Q: The target is a DUF1798 domain-containing protein from Paraliobacillus, with this sequence: MTVKELTIELKETLNQLKDNYFHQDKPENKRDLTFFTYVKEATGPVFQLVEQWEVHTAEEVKKRTLRIHPQQVVSTRENVELLLMHSYYIDVKENRYMNLYNSVMYVLDIILDDLK

The starting design is a 63-residue minibinder: SLKIYIDLENITPEKLKEALKEFDKWVEENPPFEDKEIEEMYAMIAKLNVAKVRIALREAKEQ

Predicted complex (target, then binder):
């Protein structure tokens, strides 16, 4: 997949994660096997997607095809990992969640603008 | 604590299958989970899925 295709898919995936964060009831017991297994299965594909995205995007930044800084690729990967954790286990206030989400989307939108 | 070794540079499909089985076993044997185990779970999910991606990328380069 291209950086453009990966970035579009990552945006869609994170938007769905955000919607689930705001609209899904969270289980009363987050420490049992059933919820733990659910989180393991739900987050795995997103970890794969962001790894693919990071590898391809870092290559394009090295080639100076993209205008973002290499640190923005790293911080975006880290913020996606935080969004995954906060969506299921380590709850934060909605303002903190949205600050992380918007920070990721800002970088992804710059990339898509560069690739128009 | 979770003690599964993954060498991402030399990971094979066979070693990945073994690590996945060990992680599934750890998940089944250790509830209820405290914050430390939750953090270990996230780190391991990330590493196992990075391994899947790296195997796939390596195989694509060989073709």

Where do the two meet?

A: The binder's second helix lies along a largely helical site. It covers hydrophobic target residues such as F36, F47, L84, M85 and Y89, and runs on past the target's polar Q48 and E51. The first helix meets target F36 and K40, and the connecting loop meets target R31. All structures and binding effects here are computed predictions, not experimental measurements.

Q: Does E28S+I45L improve binding over the starting design?

A: Yes, an improvement is predicted, and this variant becomes the incumbent, the design that further mutations build on and are compared with. In the second helix, L45 rests against target K40 and F47, as isoleucine did. Position 28, in the first helix, only grazes target L33 either way. Leucine's different branching may fit the surface better, but the two mutations' effects cannot be separated.

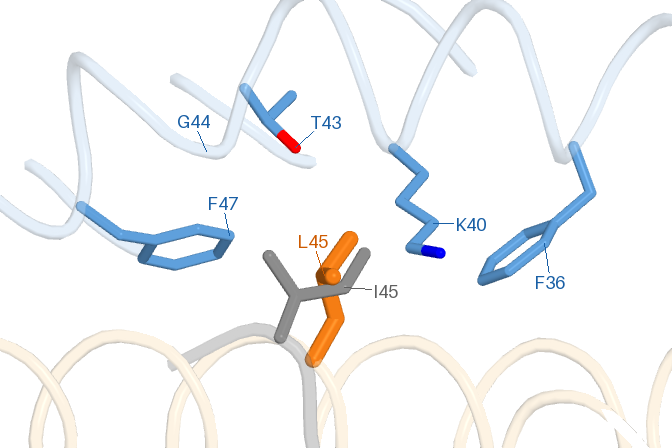
I45L beside target F36, K40 and F47, with the old side chain gray, the new one orange and target residues blue. The close-ups each come from a single predicted structure, whose polar contacts are dashed; the text counts only contacts that most of the models share.

Q: Were the binder to carry Y42F+L48F, how would it fare?

A: Likely better than the incumbent, so both mutations carry forward. Binder Y42 sat against target F47, L84 and M85 and hydrogen-bonded to the target backbone. Phenylalanine gives up those bonds, keeps the packing and also reaches target V39 and Y89, which suggests that this hydrophobic patch suits a ring without a hydroxyl. Position 48 makes no lasting contact before or after, though an indirect contribution is possible.

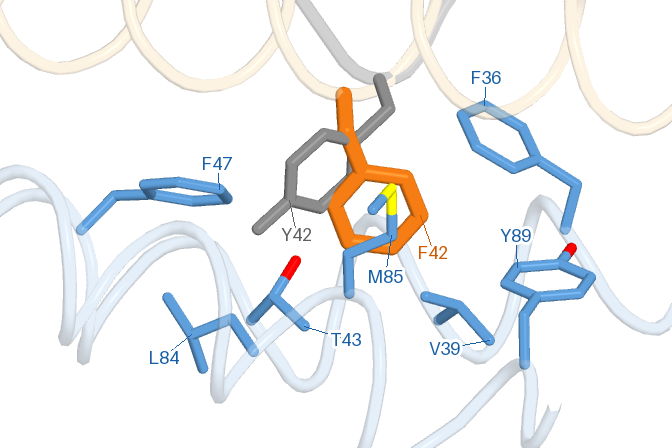
Y42F among target V39, F47, L84, M85 and Y89.

Q: True or false: E34S would boost the binder's affinity.

A: True, predicted affinity goes up, and S34 joins the incumbent. Both side chains at this loop position merely brush target R31, and binder P32 loses its contact with that arginine. The contacts do not explain the gain.

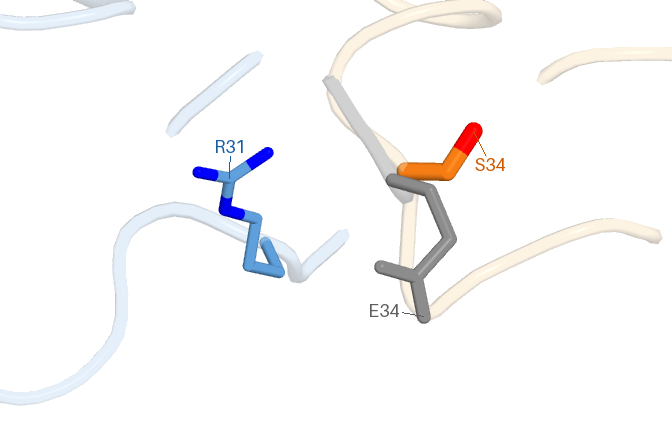
E34S near target R31.

Q: Does S34T+I38D leave affinity intact?

A: No, modelled affinity drops sharply. T34 stays peripheral, like serine. Binder I38, early in the second helix, lay against target R31, Y89 and I90. Aspartate keeps the latter two and gains a salt bridge to target K30, but target R31 loses its backbone pairing with binder F33 and its salt bridge with binder D35. A charge beside hydrophobic side chains may be costly, although neither mutation is tested alone.

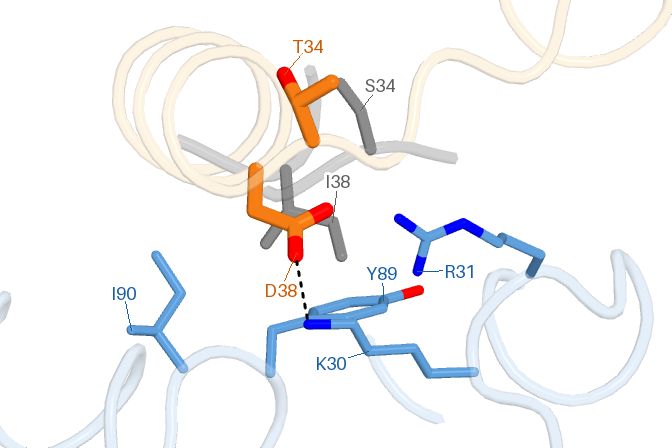
I38D and S34T with target K30, R31, Y89 and I90.

Q: Would M41I+V50A help or hurt the interaction?

A: Neither, really, in the prediction, so the incumbent stays. Both positions are in the second helix. Isoleucine meets target F36 as methionine did, and alanine still reaches target E51. Each remains nonpolar and keeps its partner, which may be why the pair is tolerated.

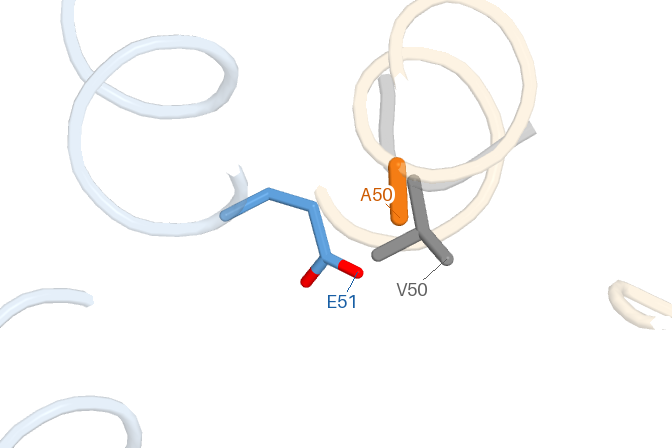
V50A next to target E51.

Q: Might F33Y+R54Q be expected to bind more poorly?

A: No; predicted binding is similar, and the pair is not kept. In the loop, Y33 preserves the backbone hydrogen bonds to target R31 and adds contact with target F36. Late in the second helix, Q54 replaces arginine's salt bridge to target E51 with a hydrogen bond, so a neutral polar partner may suffice there.

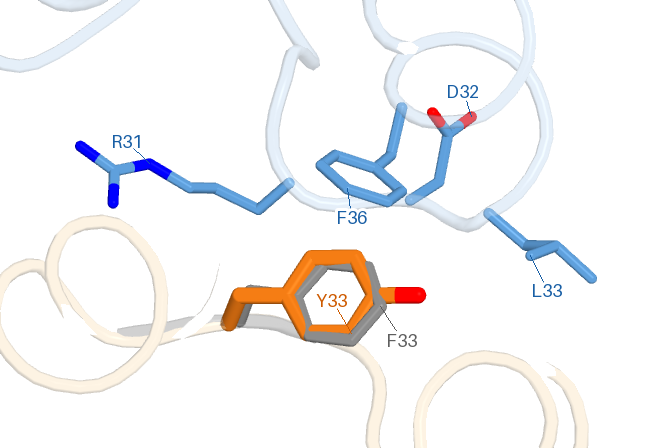
F33Y with target R31, D32, L33 and F36.

Q: Does N49L represent an improvement?

A: No, a large regression is predicted. Binder N49 nestles against target G44, F47 and Q48 and hydrogen-bonds to that glutamine. With leucine, the binder cannot be placed reliably on the target. Leucine is similar in size but lacks the amide, which points to a need for polar pairing here.

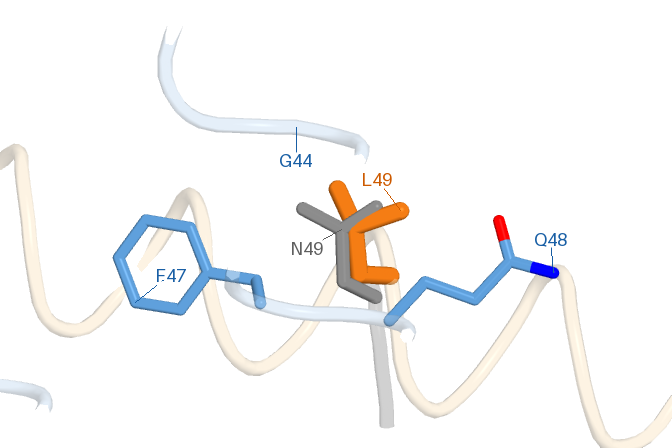
N49L beside target G44, F47 and Q48.

Q: If the binder carried F23E, how would it compare with the incumbent?

A: It is expected to fare far worse. Binder F23 reaches from the first helix to target F36 and K40, and the glutamate variant has no dependable bound arrangement. Although glutamate could in principle pair with the lysine, the site seems to prefer a ring against its aromatic neighbor and the lysine's hydrocarbon stem.

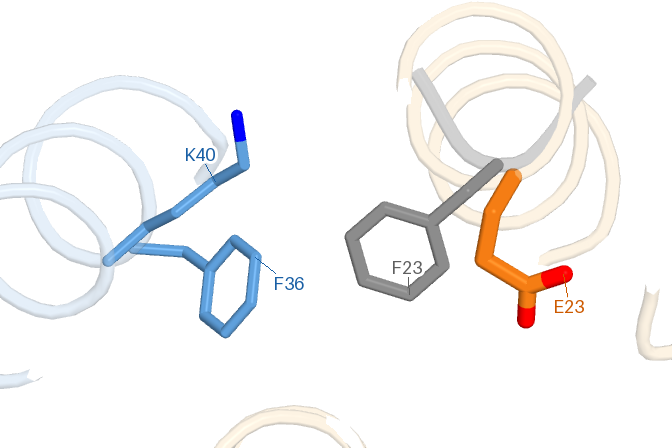
F23E laid onto the incumbent's pose, with target F36 and K40.

Q: True or false: F33E+V50A would raise affinity.

A: False; computed affinity stays level, and the incumbent stands. A50 still touches target E51. E33 rests on target R31 without phenylalanine's backbone hydrogen bonds, and binder D35 loses its salt bridge to that arginine. New contacts, including binder P31 with target R31 and binder M41 with target Y89, may compensate, as may the alanine.

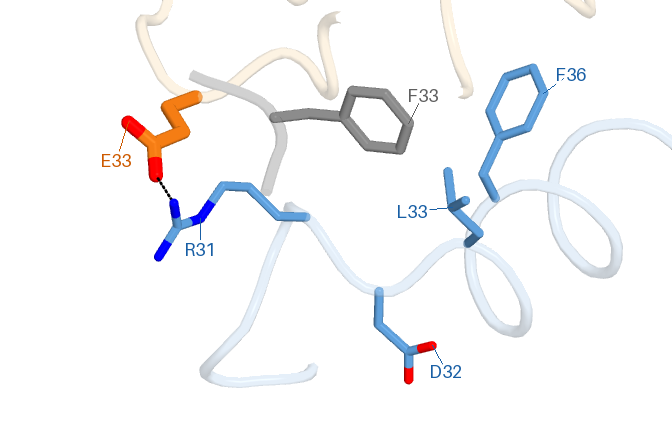
F33E with target R31, D32, L33 and F36.

Q: Is affinity preserved with L57A?

A: Yes, it is predicted to remain intact, but without a gain the mutation is left out. Binder L57, toward the end of the second helix, leans on target V55, whereas alanine makes no consistent contact. That edge of the interface appears to contribute little.

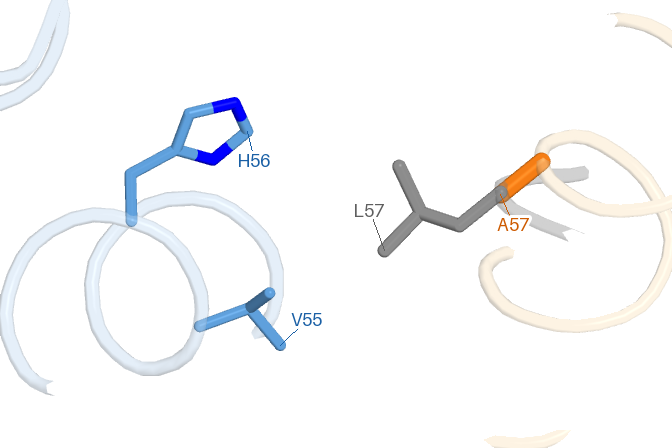
L57A near target V55 and H56.

Q: Would F42N+L57R help or hurt?

A: Hurt, and badly, according to the prediction. Binder F42 met five target residues in the hydrophobic patch and L57 met target V55, but the variant yields no trustworthy complex. Since position 57 tolerates alanine, trading the ring at 42 for a small polar group is the likelier cause, though arginine could carry its own penalty.

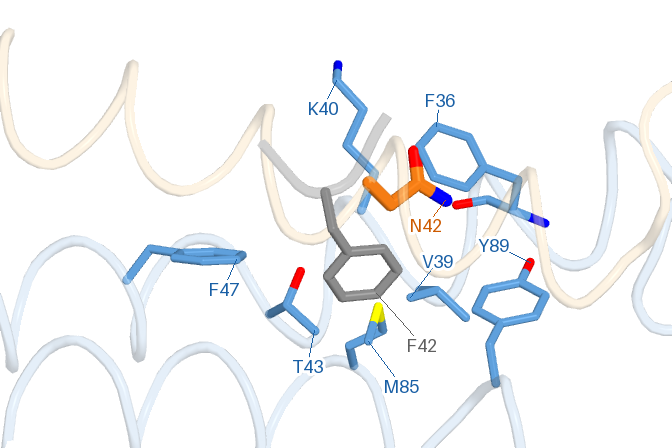
F42N laid onto the incumbent's pose, with target V39, F47, M85 and Y89.

Q: Might F33N+V53I bind the target less well?

A: Yes, poorer binding is expected. In the second helix, I53 keeps valine's contacts with target Q48, E51 and Q52. N33 still touches target R31, but the backbone hydrogen bonds go, along with binder D35's salt bridge. F33E+V50A suffers the same losses and holds level, so these alone do not explain the drop. The extra bulk at 53 may matter too.

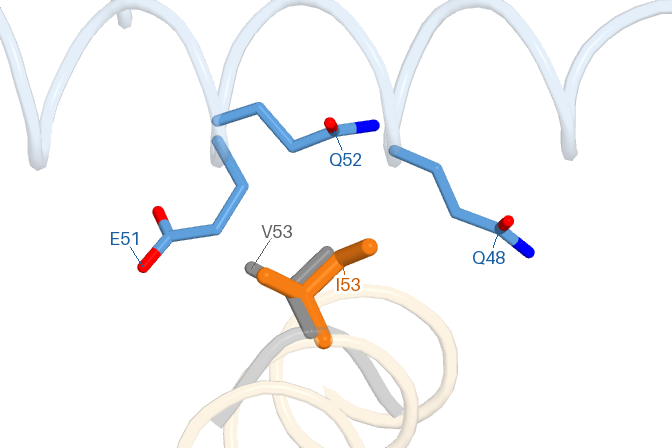
V53I among target Q48, E51 and Q52.

Q: Is F48L+V50A an improvement in binding?

A: Yes, a predicted improvement, and it becomes the incumbent. Position 48 returns to leucine, still without a stable target contact. A50 keeps valine's contact with target E51, and binder A46 now reaches target E81, as it also does with M41I+V50A. A smaller residue at 50 may let the helix settle closer, but the earlier pairs containing V50A only hold level, so it cannot take sole credit.

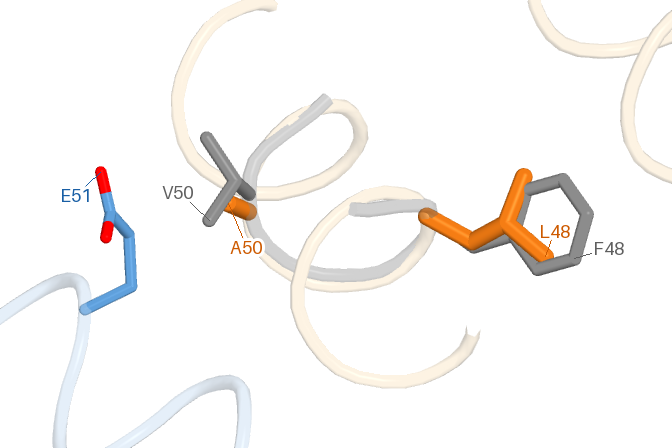
V50A and F48L, with target E51.

Q: Were this incumbent to carry F33I+M41Q, how would it fare?

A: Likely worse. I33 hardly reaches target R31 and loses the backbone hydrogen bonds, while binder P31 leaves target L33. Q41 stays against target F36, but offers that ring a polar amide in place of methionine's nonpolar end. Either the altered loop or the added polarity could be responsible.

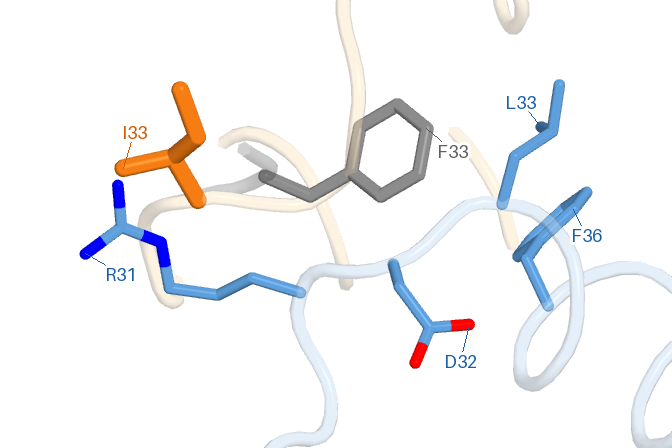
F33I with target R31, D32, L33 and F36.

Q: True or false: N49T+K52S would strengthen binding.

A: False; predicted affinity goes down. T49 retains contact with target F47 and Q48, but loses both the hydrogen bond and the contact with target G44. Position 52, a helical turn away, only skims target Q48 in either form. Binder R54's salt bridge to target E51 also disappears. The result fits a role for asparagine's amide, though K52S may contribute.

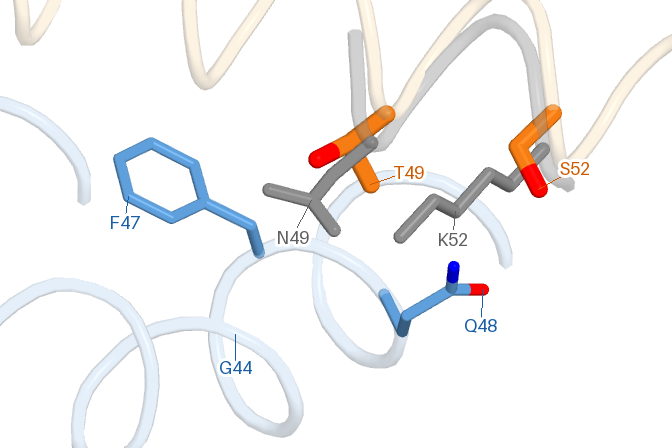
N49T and K52S beside target G44, F47 and Q48.

Q: Does F23L+S34M leave affinity intact?

A: No, affinity is predicted to drop. L23 fails to hold phenylalanine's contacts with target F36 and K40, while M34, like serine, scarcely meets target R31. Together with F23E, this suggests that position 23 needs the ring's reach as well as its hydrophobicity.

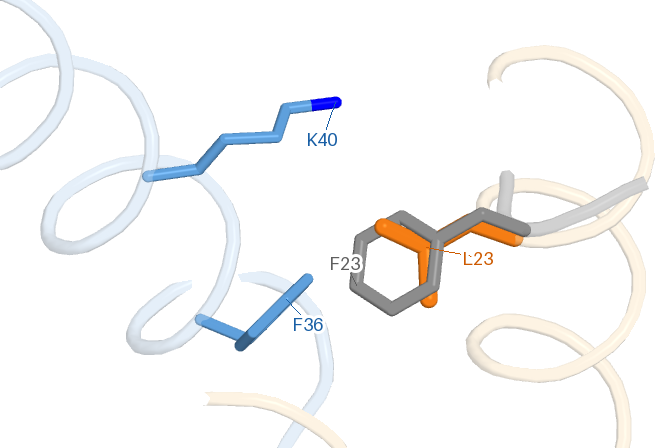
F23L with target F36 and K40.

Q: Would N49W+A50G help or hurt the interaction?

A: It is expected to hurt. W49 covers target G44, F47 and Q48 as asparagine did, but without the hydrogen bond. G50 almost loses alanine's contact with target E51, and glycine generally destabilizes helices. Both changes are plausible costs.

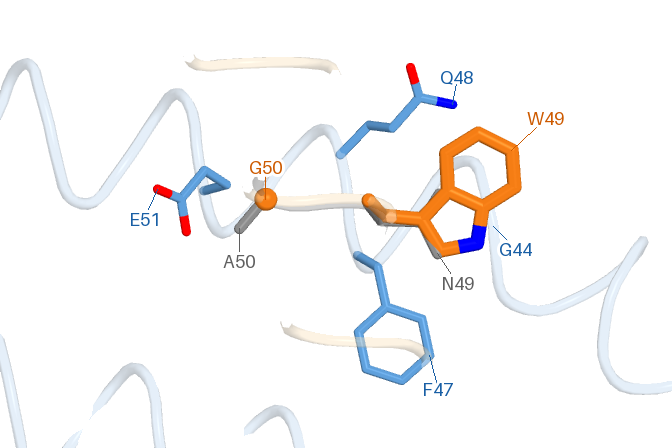
N49W and A50G with target G44, F47, Q48 and E51.

Q: Might A46P+A50S be expected to bind more poorly?

A: Yes, far poorer binding is expected. P46 keeps alanine's contacts with target F47 and E81, and S50 even adds hydrogen bonds to target E51 and R77. However, binder D24 loses its salt bridge to target K40, and binder D35 and I38 leave target I90. Proline cannot donate a backbone hydrogen bond, so it may distort the second helix and disturb those distant contacts.

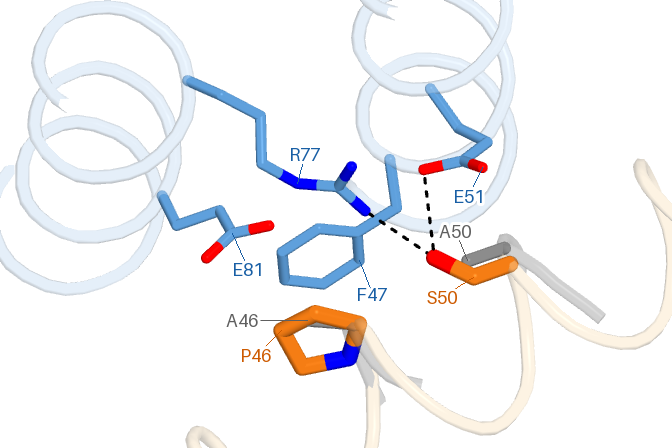
A46P and A50S with target F47, E51, R77 and E81.

Q: Which design comes out best overall?

A: The one carrying E28S+E34S+Y42F+I45L+V50A, which is predicted to bind far better than the start and has a confidently modelled interface. Its sequence is: SLKIYIDLENITPEKLKEALKEFDKWVSENPPFSDKEIEEMFAMLAKLNAAKVRIALREAKEQ

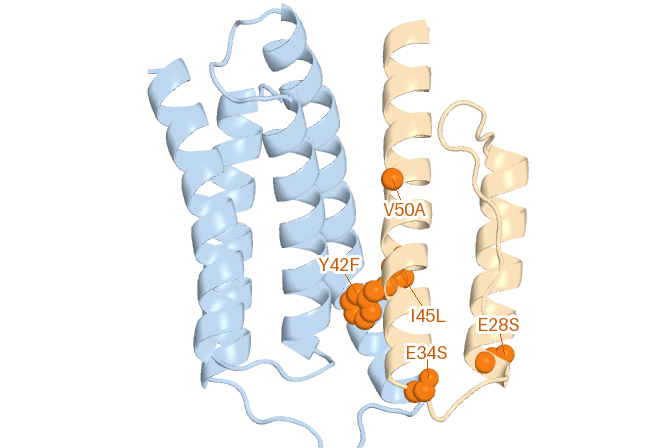
The whole final complex, with the target pale blue, the binder pale orange and side chains that differ from the start as orange spheres.

Q: What does this target want from a binder?

A: The predictions favor a hydrophobic center with a well-placed polar contact beside it. That means phenylalanine at binder position 42 against target V39, F47, L84, M85 and Y89, another at 23 against target F36 and K40, and nonpolar support from binder I38, M41 and L45. At 49 they favor asparagine, hydrogen-bonded to target Q48, since every variant that replaces it fares worse.

They also favor alanine at binder positions 46 and 50, and serine over glutamate at 34. Phenylalanine or tyrosine at 33 preserves the backbone pairing with target R31, though one variant holds level without it. Binder positions 54 and 57 look more forgiving.

The changes to avoid, with the caution that several appear only in pairs, are removing the ring at 23 or 42, placing an acid at 23 or 38, giving up the amide at 49, and putting proline or glycine into the binding face of the second helix.